Target, a bacterial stress-response A/B barrel domain-containing protein: MIHHLVLWQVRDDVADKAATLAEFKQRLEALIPLIPEIRLLRVGINELEGPTASDIALISSFNSWDDLDAYQNHPAHQEVVAFVKGVASERRAVDWAD

Starting antibody Fv: VH: EVQLVESGGGLVQPGGSLRLSCAASGFSLSNDEMSWVRQAPGKGLEWVSVINQRDKAYYADSVKGRFTISRHNSKNTLYLQMNSLRAEDTAVYYCARQDWIKYVWGQGTTVTVSS VL: DIVMTQSPSFLSASVGDRVTITCRASQGIANAVAWYQQKPGKAPKLLIYAASILASGVPSRFSGSGSGTEFTLTISSLQPEDFATYYCQQDFSRTAKTFGQGTKLEIK

Modelled complex:
């Protein structure tokens, strides 16, 4: 089982941060029916403010490293990446097997 | 301060081999997609190769089977092994970080393939 | 591979002019376009990413627009330091990050 965790910050200059985060979450969750390699995909919008807080998180899992690669290369995923590039200022990721 | 510094360019005969290096500082290569891009004299930019976070590599058709991209995470260094070199491989070779919104280019290293 | 086609290949303009460079993708790529400026003997410098987001330290006279298959780079008032070659690049594909053929912007 491969786990893929991602944290993002949204840009300070977006017009409506709450609406942006809602669309970000909706677009990520919409991948579930489109990408069969996804075993788990959950999106969380941060509710605890602080100097080290991120704005939005993805928690996902895949059966293999090849399945993670298939997910990341999938055209539907690339549409989400294009959206994210326009609204996010920071991205951090952790990937591991267990 | 994020930097990429290429090295290993030089003059080589057709059919020869050369290994380019790209030393990264200010970030870890292990978390990023990294590319090699080349520019022949007086010509435009040509994408050559990309390596993803899992070391899966993809190549332009013009170099496939002859070039190998790789990295050494503990040295924080990207490599391009170039075999069976041809005159048309003559170019400045740049390494580039093109991972998501993180865009960094090295200064380039020159490869000249001629008799 | 996704083919990026730039126009024009050459552009002659004067300081103070407004110039526009166009890039067309062979398939829909959402906003996954970057624009670069390159001067002779130098590495490319990022101007715009995600079709319209200005890179840090880039003057506001540069702007980008477009989505899908058609993209533009605009310089609103040309300065002496803007005479260079400009490239678009798509990064919609994670397996081939192809460039347009370039636009050389020359002083008139």
């Amino acid at each position: 089982m491969i786990h893929h965790l991602v944290l993002w910050q949204v840009r300070d200059d977006v017009a409506d941060k709450a609406a942006t985060l809602a669309e970000f979450k909706q677009r990520l969750e919409a991948l579930i029916p489109l990408i069969p390699e996804i075993r788990l995909l959950r999106v969380g919008i941060n509710e605890l403010e602080g100097p080290t807080a991120s704005d939005i998180a993805l928690i996902s899992s895949f059966n293999s490293w090849d399945d993670l690669d298939a997910y990341q290369n999938h055209p539907a995923h690339q549409e989400v990446v294009a959206f994210v590039k326009g609204v996010a200022s920071e991205r951090r990721a952790v990937d591991w097997a267990d | 301060e994020v930097q990429l510094v290429e090295s290993g360019g030089g003059l080589v005969q057709p059919g020869g081999s050369l290994r380019l290096s790209c030393a990264a500082s200010g970030f870890s290569l292990s978390n990023d997609e990294m590319s090699w891009v080349r520019q022949a004299p007086g010509k435009g930019l040509e994408w050559v190769s990309v390596i993803n976070q899992r070391d899966k590599a993809y190549y332009a058709d013009s170099v496939k089977g002859r070039f190998t991209i790789s990295r050494h995470n503990s040295k924080n260094t990207l490599y391009l092994q170039m075999n069976s070199l041809r005159a048309e491989d003559t170019a400045v070779y740049y390494c580039a970080r093109q991972d998501w919104i993180k865009y960094v280019w090295g200064q380039g290293t020159t490869v000249t393939v001629s008799s | 591979d996704i083919v990026m086609t730039q126009s024009p290949s050459f552009l002659s303009a004067s300081v103070g002019d407004r110039v526009t460079i166009t890039c067309r993708a062979s398939q829909g790529i959402a906003n996954a376009v970057a624009w670069y400026q390159q001067k002779p003997g130098k590495a490319p410098k990022l101007l715009i990413y995600a079709a319209s987001i200005l890179a840090s330290g880039v003057p506001s006279r540069f702007s980008g627009s477009g989505s899908g298959t058609e993209f533009t780079l605009t310089i609103s008032s040309l300065q002496p330091e803007d005479f260079a070659t400009y490239y678009c690049q798509q990064d919609f594909s994670r397996t081939a990050k192809t460039f347009g053929q370039g636009t050389k912007l020359e002083i008139k």

The site is a largely helical surface from W65 to G86, extending into the strand at S89 to R91 and a loop at R11. Target residues have no prefix, while H: and L: mark the antibody's heavy and light chains, each numbered sequentially. All structures and binding effects here are computed, not measured. Each step mutates the incumbent, the best design so far.

## Step 1: CDR-H1

Is predicted binding preserved, improved or reduced following H:S28T? Preserved. Neither serine nor threonine makes a lasting target contact here. The starting design remains the incumbent.

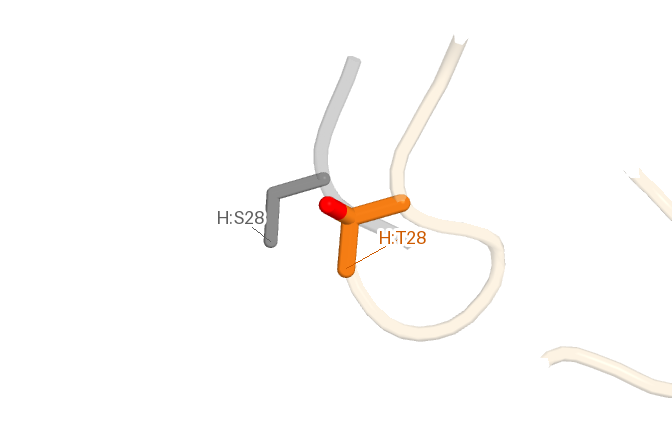
H:S28T has no target residue close enough to draw; close-ups show old side chains gray, new ones orange and target residues blue. Each close-up shows one of several predicted models, with close polar atoms joined by dashes; the text counts only contacts that most of the models share.

## Step 2: Two tyrosines and an arginine

Does H:Y58L + L:Y49H + L:R94Y compromise predicted binding? Yes, severely, and the mutations are dropped. L:R94 in CDR-L3 had hydrogen-bonded to Q72 and rested against Q78, while H:Y58 grazed N73 and L:Y49 grazed K85. The variant cannot be placed reliably, so its contacts are unknown and no single mutation can be blamed.

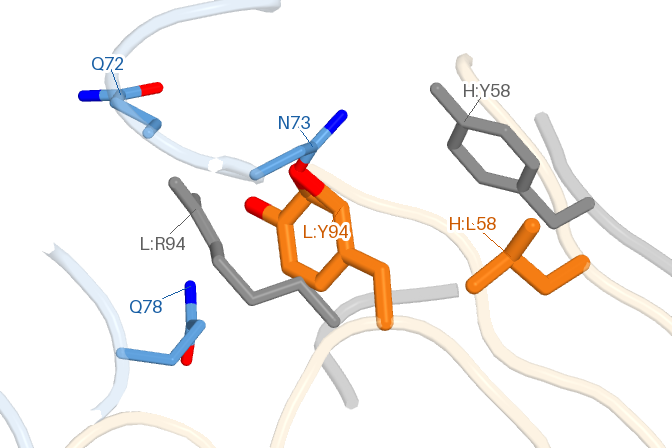
L:R94Y and H:Y58L with Q72, N73 and Q78.

## Step 3: CDR-L1

Does L:N31T render the binder less effective in the model? No, more effective, and it joins the incumbent. Asparagine lay against A82 and hydrogen-bonded to its backbone, whereas threonine only brushes it. The contacts do not explain the gain, though a compact, branched side chain may fit better beside this helix.

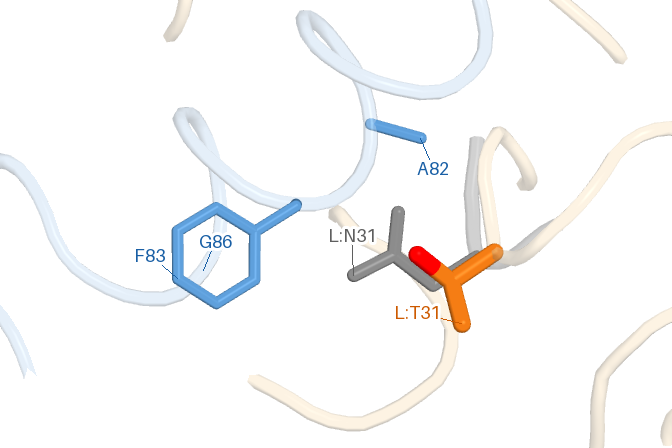
L:N31T with A82, F83 and G86.

## Step 4: CDR-H2

What happens to predicted binding following H:Y58Q? It is preserved, and the incumbent stands. Glutamine loses tyrosine's faint contact with N73, which L:R94 now leans against. The aromatic ring appears dispensable.

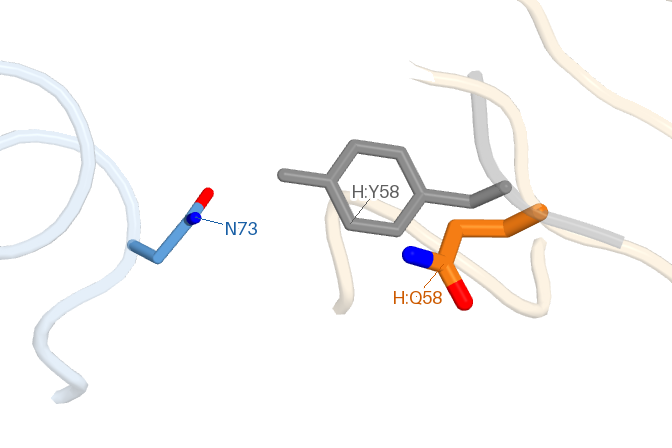
H:Y58Q with N73.

## Step 5: Along the helices

Is H:N52D + L:T31I + L:R94W expected to compromise binding? Yes, badly, so it is discarded. No trustworthy pose emerges. H:N52 had grazed D69, which could repel an aspartate, and tryptophan may be too bulky for L:R94's place between Q72 and Q78. Isoleucine also removes the hydroxyl beside A82. These possibilities cannot be separated.

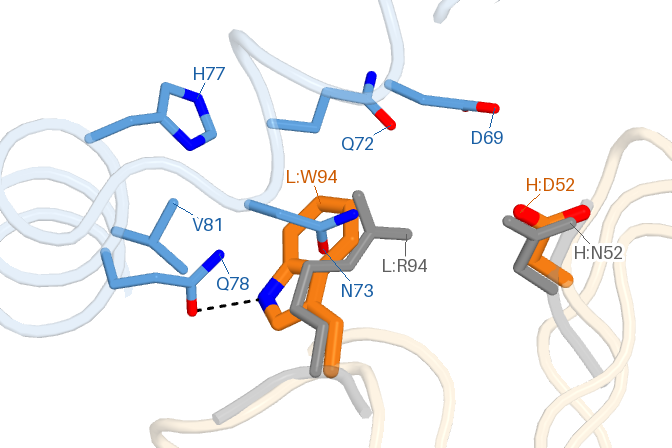
L:R94W and H:N52D with D69, Q72, N73, H77, Q78 and V81.

## Step 6: Both CDR3 loops

Does H:Q98E + H:K102E + L:R94N make the modelled binder less effective? No, about equally effective, and the incumbent stays. H:K102E removes a positive charge near R92, but neither glutamate finds a steady partner. L:N94 hydrogen-bonds to N73, Q78 and the Q72 backbone, suggesting that a smaller polar residue can stand in for arginine among these amides.

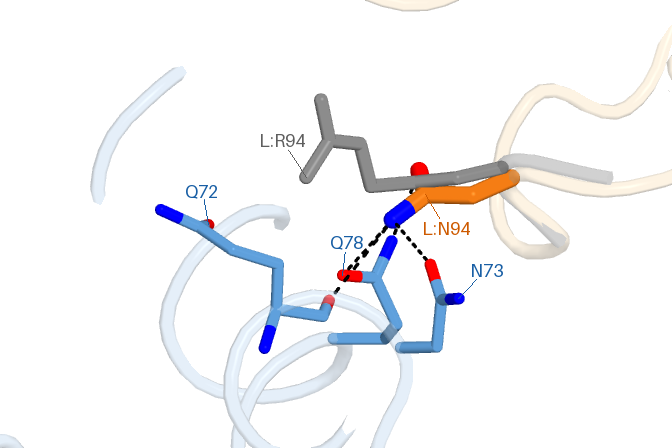
L:R94N with Q72, N73 and Q78.

## Step 7: A hydroxyl in CDR-L1

Is computed binding preserved, improved or reduced following L:A32S? Preserved, and the mutation is not kept. Alanine skims A82, while serine skims Q78 as well, without its hydroxyl forming a hydrogen bond to the target.

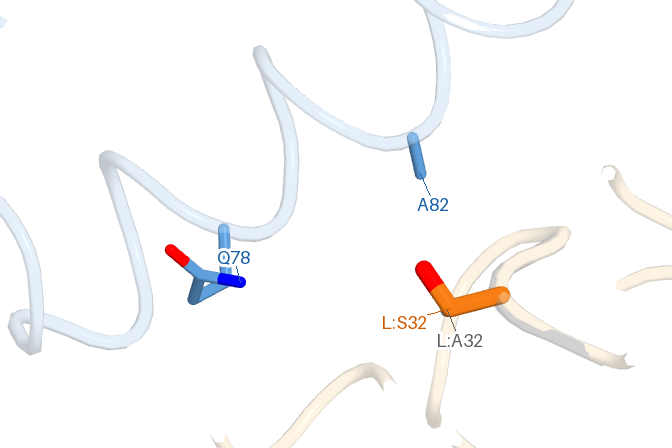
L:A32S with Q78 and A82.

## Step 8: The CDR-H3 aromatic

Does H:W100F compromise predicted binding? It doesn't; it strengthens it, and is carried forward. Phenylalanine keeps tryptophan's contacts with V84, K85, A88 and R91 but no longer reaches W8. The smaller ring may settle more easily where helix gives way to strand, against nonpolar residues and the hydrocarbon stems of lysine and arginine.

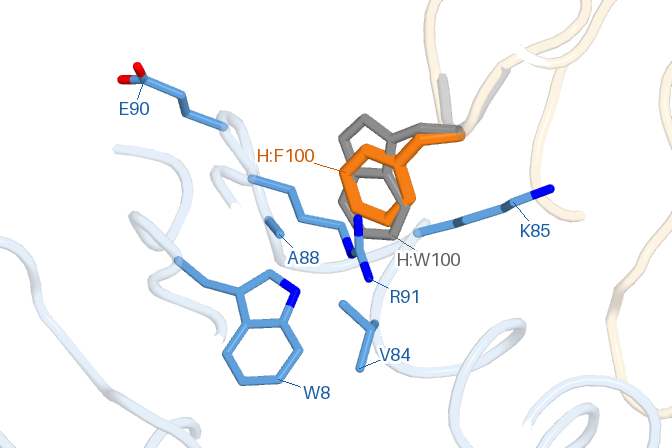
H:W100F with W8, V84, K85, A88, E90 and R91.

## Step 9: Three loops

Does H:E33D + H:F100W + L:T31N render the binder less effective, as modelled? Yes, much less, and the incumbent is retained. Tryptophan adds S89, E90 and a backbone hydrogen bond to K85, and asparagine regains its bond to A82. Neither H:E33 nor H:D33 steadily touches the target. Undoing both earlier gains plausibly explains much of the loss, despite the extra contacts.

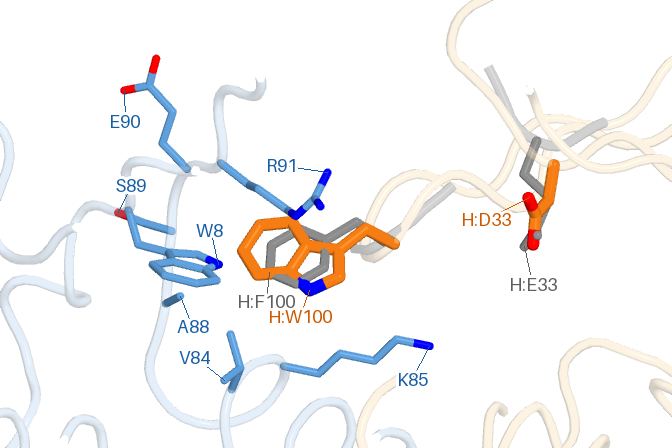
H:F100W and H:E33D with W8, V84, K85, A88, S89, E90 and R91.

## Step 10: Around K85 and Q78

How does predicted binding fare following H:F100M + L:Y49R + L:F92W? It is greatly reduced, and nothing is kept. Methionine loses A88, and tryptophan loses L:F92's contact with P75. Framework residue L:R49 hydrogen-bonds to the K85 backbone but brings positive charge near R11, which probably repels it. H:I101 also leaves K85, and L:R94 loses its bond to Q72. The damage may be shared.

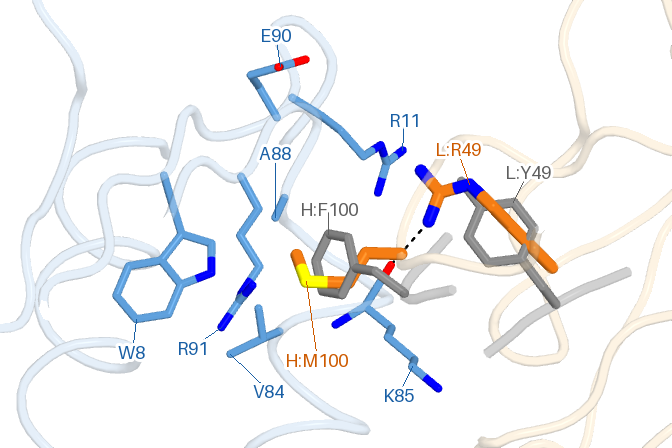
H:F100M and L:Y49R with W8, R11, V84, K85, A88, E90 and R91.

## Step 11: CDR-H2 and CDR-L3

Is binding predicted to suffer with H:R54M + H:Y58L + L:F92Q? Yes, heavily, so the incumbent holds. Methionine still meets W65 but cannot keep arginine's salt bridge to D69, and leucine loses the light touch on N73. L:F92 had covered P75, Q78 and E79, with a backbone hydrogen bond to Q78, whereas glutamine only grazes Q78. L:R94 trades Q78 for a salt bridge to D69, which evidently does not compensate.

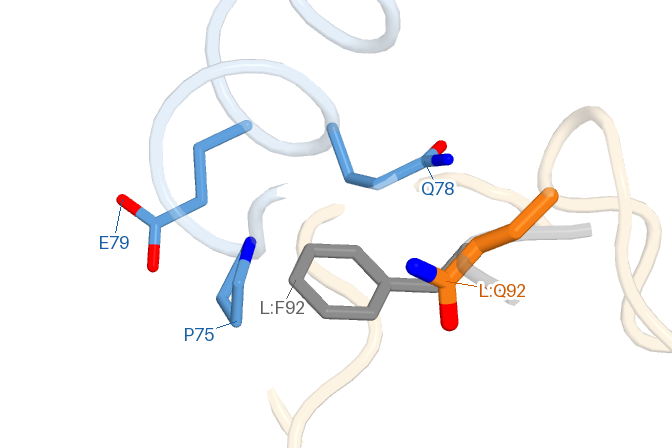
L:F92Q with P75, Q78 and E79.

## Step 12: Beside the E79 helix

Does H:Y103D + L:A32R + L:F92L make the binder less effective in the prediction? Yes, far less, and it is set aside. The model finds no dependable placement. Arginine may crowd A82, leucine lacks the ring that covered P75 to E79, and aspartate replaces a tyrosine bordering K85. Any of these could contribute.

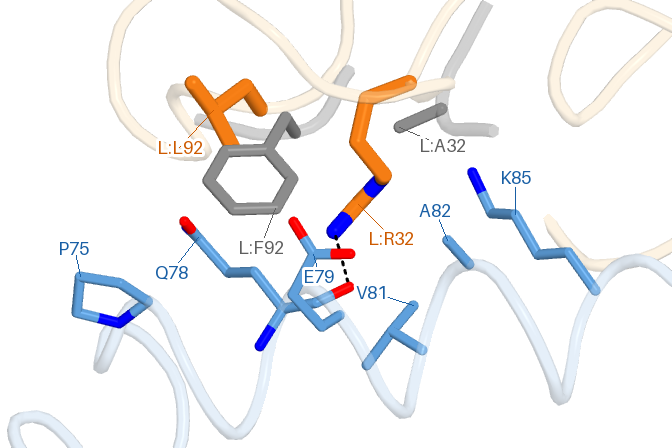
L:F92L and L:A32R with P75, Q78, E79, V81, A82 and K85.

## Step 13: CDR-H3 and CDR-L1

Is modelled binding preserved, improved or reduced following H:F100G + H:Y103R + L:A30S? Sharply reduced, leaving the incumbent in place. The pose is too uncertain to read. Glycine removes the ring lying across V84 to R91, arginine puts like charge near K85, and serine alters a contact with E79, but their effects are not isolated.

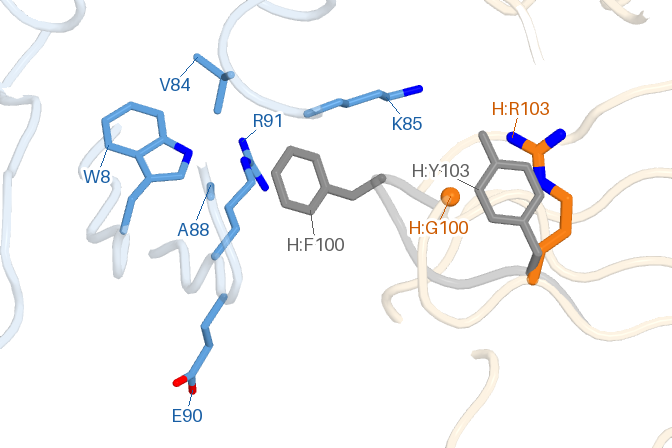
H:F100G and H:Y103R with W8, V84, K85, A88, E90 and R91, the variant overlaid on the earlier design's pose.

## Step 14: All three heavy-chain CDRs

Does H:S28T + H:N52I + H:K102D compromise computed binding? No, it strengthens it, and all three enter the incumbent. H:I52 brushes N73 where asparagine brushed D69, while positions H:28 and H:102 lack steady contacts before and after. Elsewhere, H:R54 gains a salt bridge to D66, H:F100 reaches E90, and L:R94 switches its hydrogen bond from Q72 to N73. The benefit may therefore be indirect, and no one mutation can take the credit.

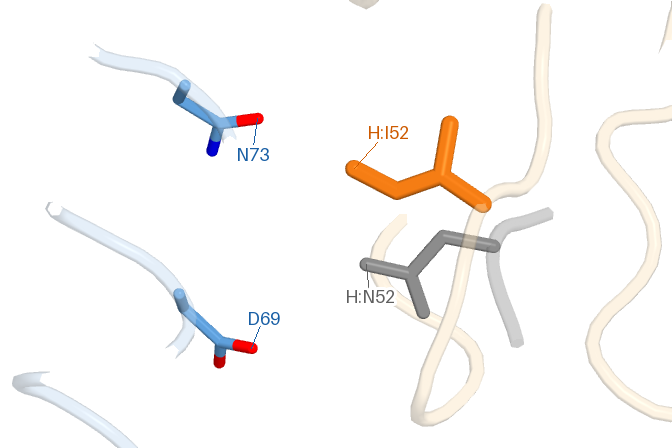
H:N52I with D69 and N73.

## Step 15: Glycine in CDR-H3

Does H:F100G alone render the binder less effective, as predicted? Yes, far less, and phenylalanine stays. Its ring lay against K85, A88, E90 and R91, while glycine only grazes K85. Lost packing, perhaps with a looser loop, is the likely cause, and could also account for step 13.

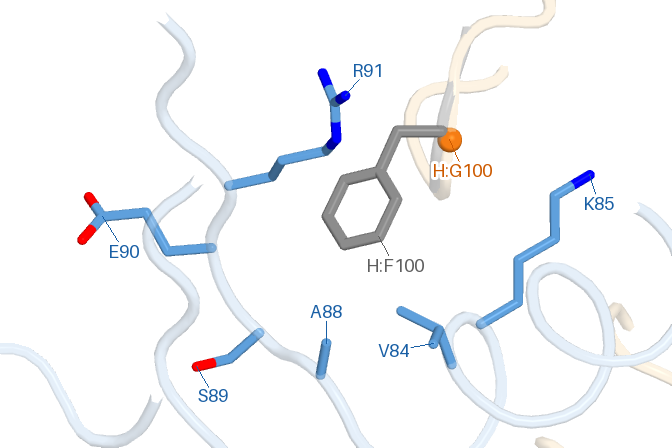
H:F100G with V84, K85, A88, S89, E90 and R91.

## What the target wants

The best design comes from step 14 and carries H:S28T + H:N52I + H:W100F + H:K102D + L:N31T. It has a confidently modelled interface and is predicted to bind far better than the start.

Its sequence: VH: EVQLVESGGGLVQPGGSLRLSCAASGFTLSNDEMSWVRQAPGKGLEWVSVIIQRDKAYYADSVKGRFTISRHNSKNTLYLQMNSLRAEDTAVYYCARQDFIDYVWGQGTTVTVSS VL: DIVMTQSPSFLSASVGDRVTITCRASQGIATAVAWYQQKPGKAPKLLIYAASILASGVPSRFSGSGSGTEFTLTISSLQPEDFATYYCQQDFSRTAKTFGQGTKLEIK

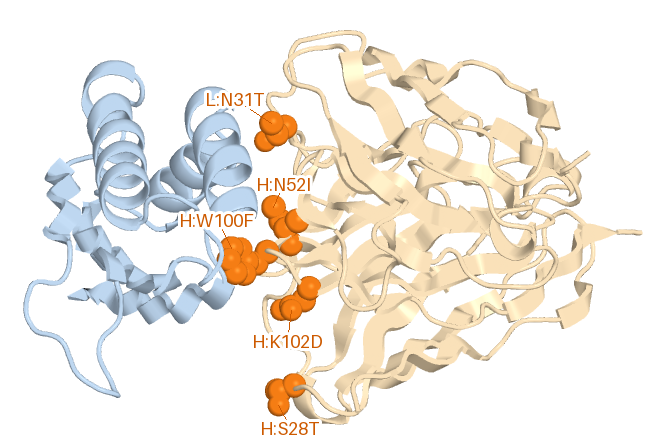
The final complex, with the target pale blue, the binder pale orange and side chains that differ from the start as orange spheres.

The clearest preferences in the predictions are for phenylalanine at H:100, over tryptophan or glycine, and threonine over asparagine at L:31, where the final model shows a hydrogen bond to the A82 backbone.

The favored design also matches charges: H:R54 and H:K56 pair with D66 and D69, and L:D91 pairs with K85. Nonpolar H:I101 and L:A50 flank K85, L:I53 meets R11 and G86, and L:F92 covers P75, Q78 and E79. L:94 appears to suit a flexible or small hydrogen-bonding side chain, such as arginine or asparagine.

On the less certain evidence of combined mutations, the predictions discourage aromatics at L:94, replacing L:F92 or H:R54, and adding positive charge near R11 or K85. They also show that extra contacts need not make a better design.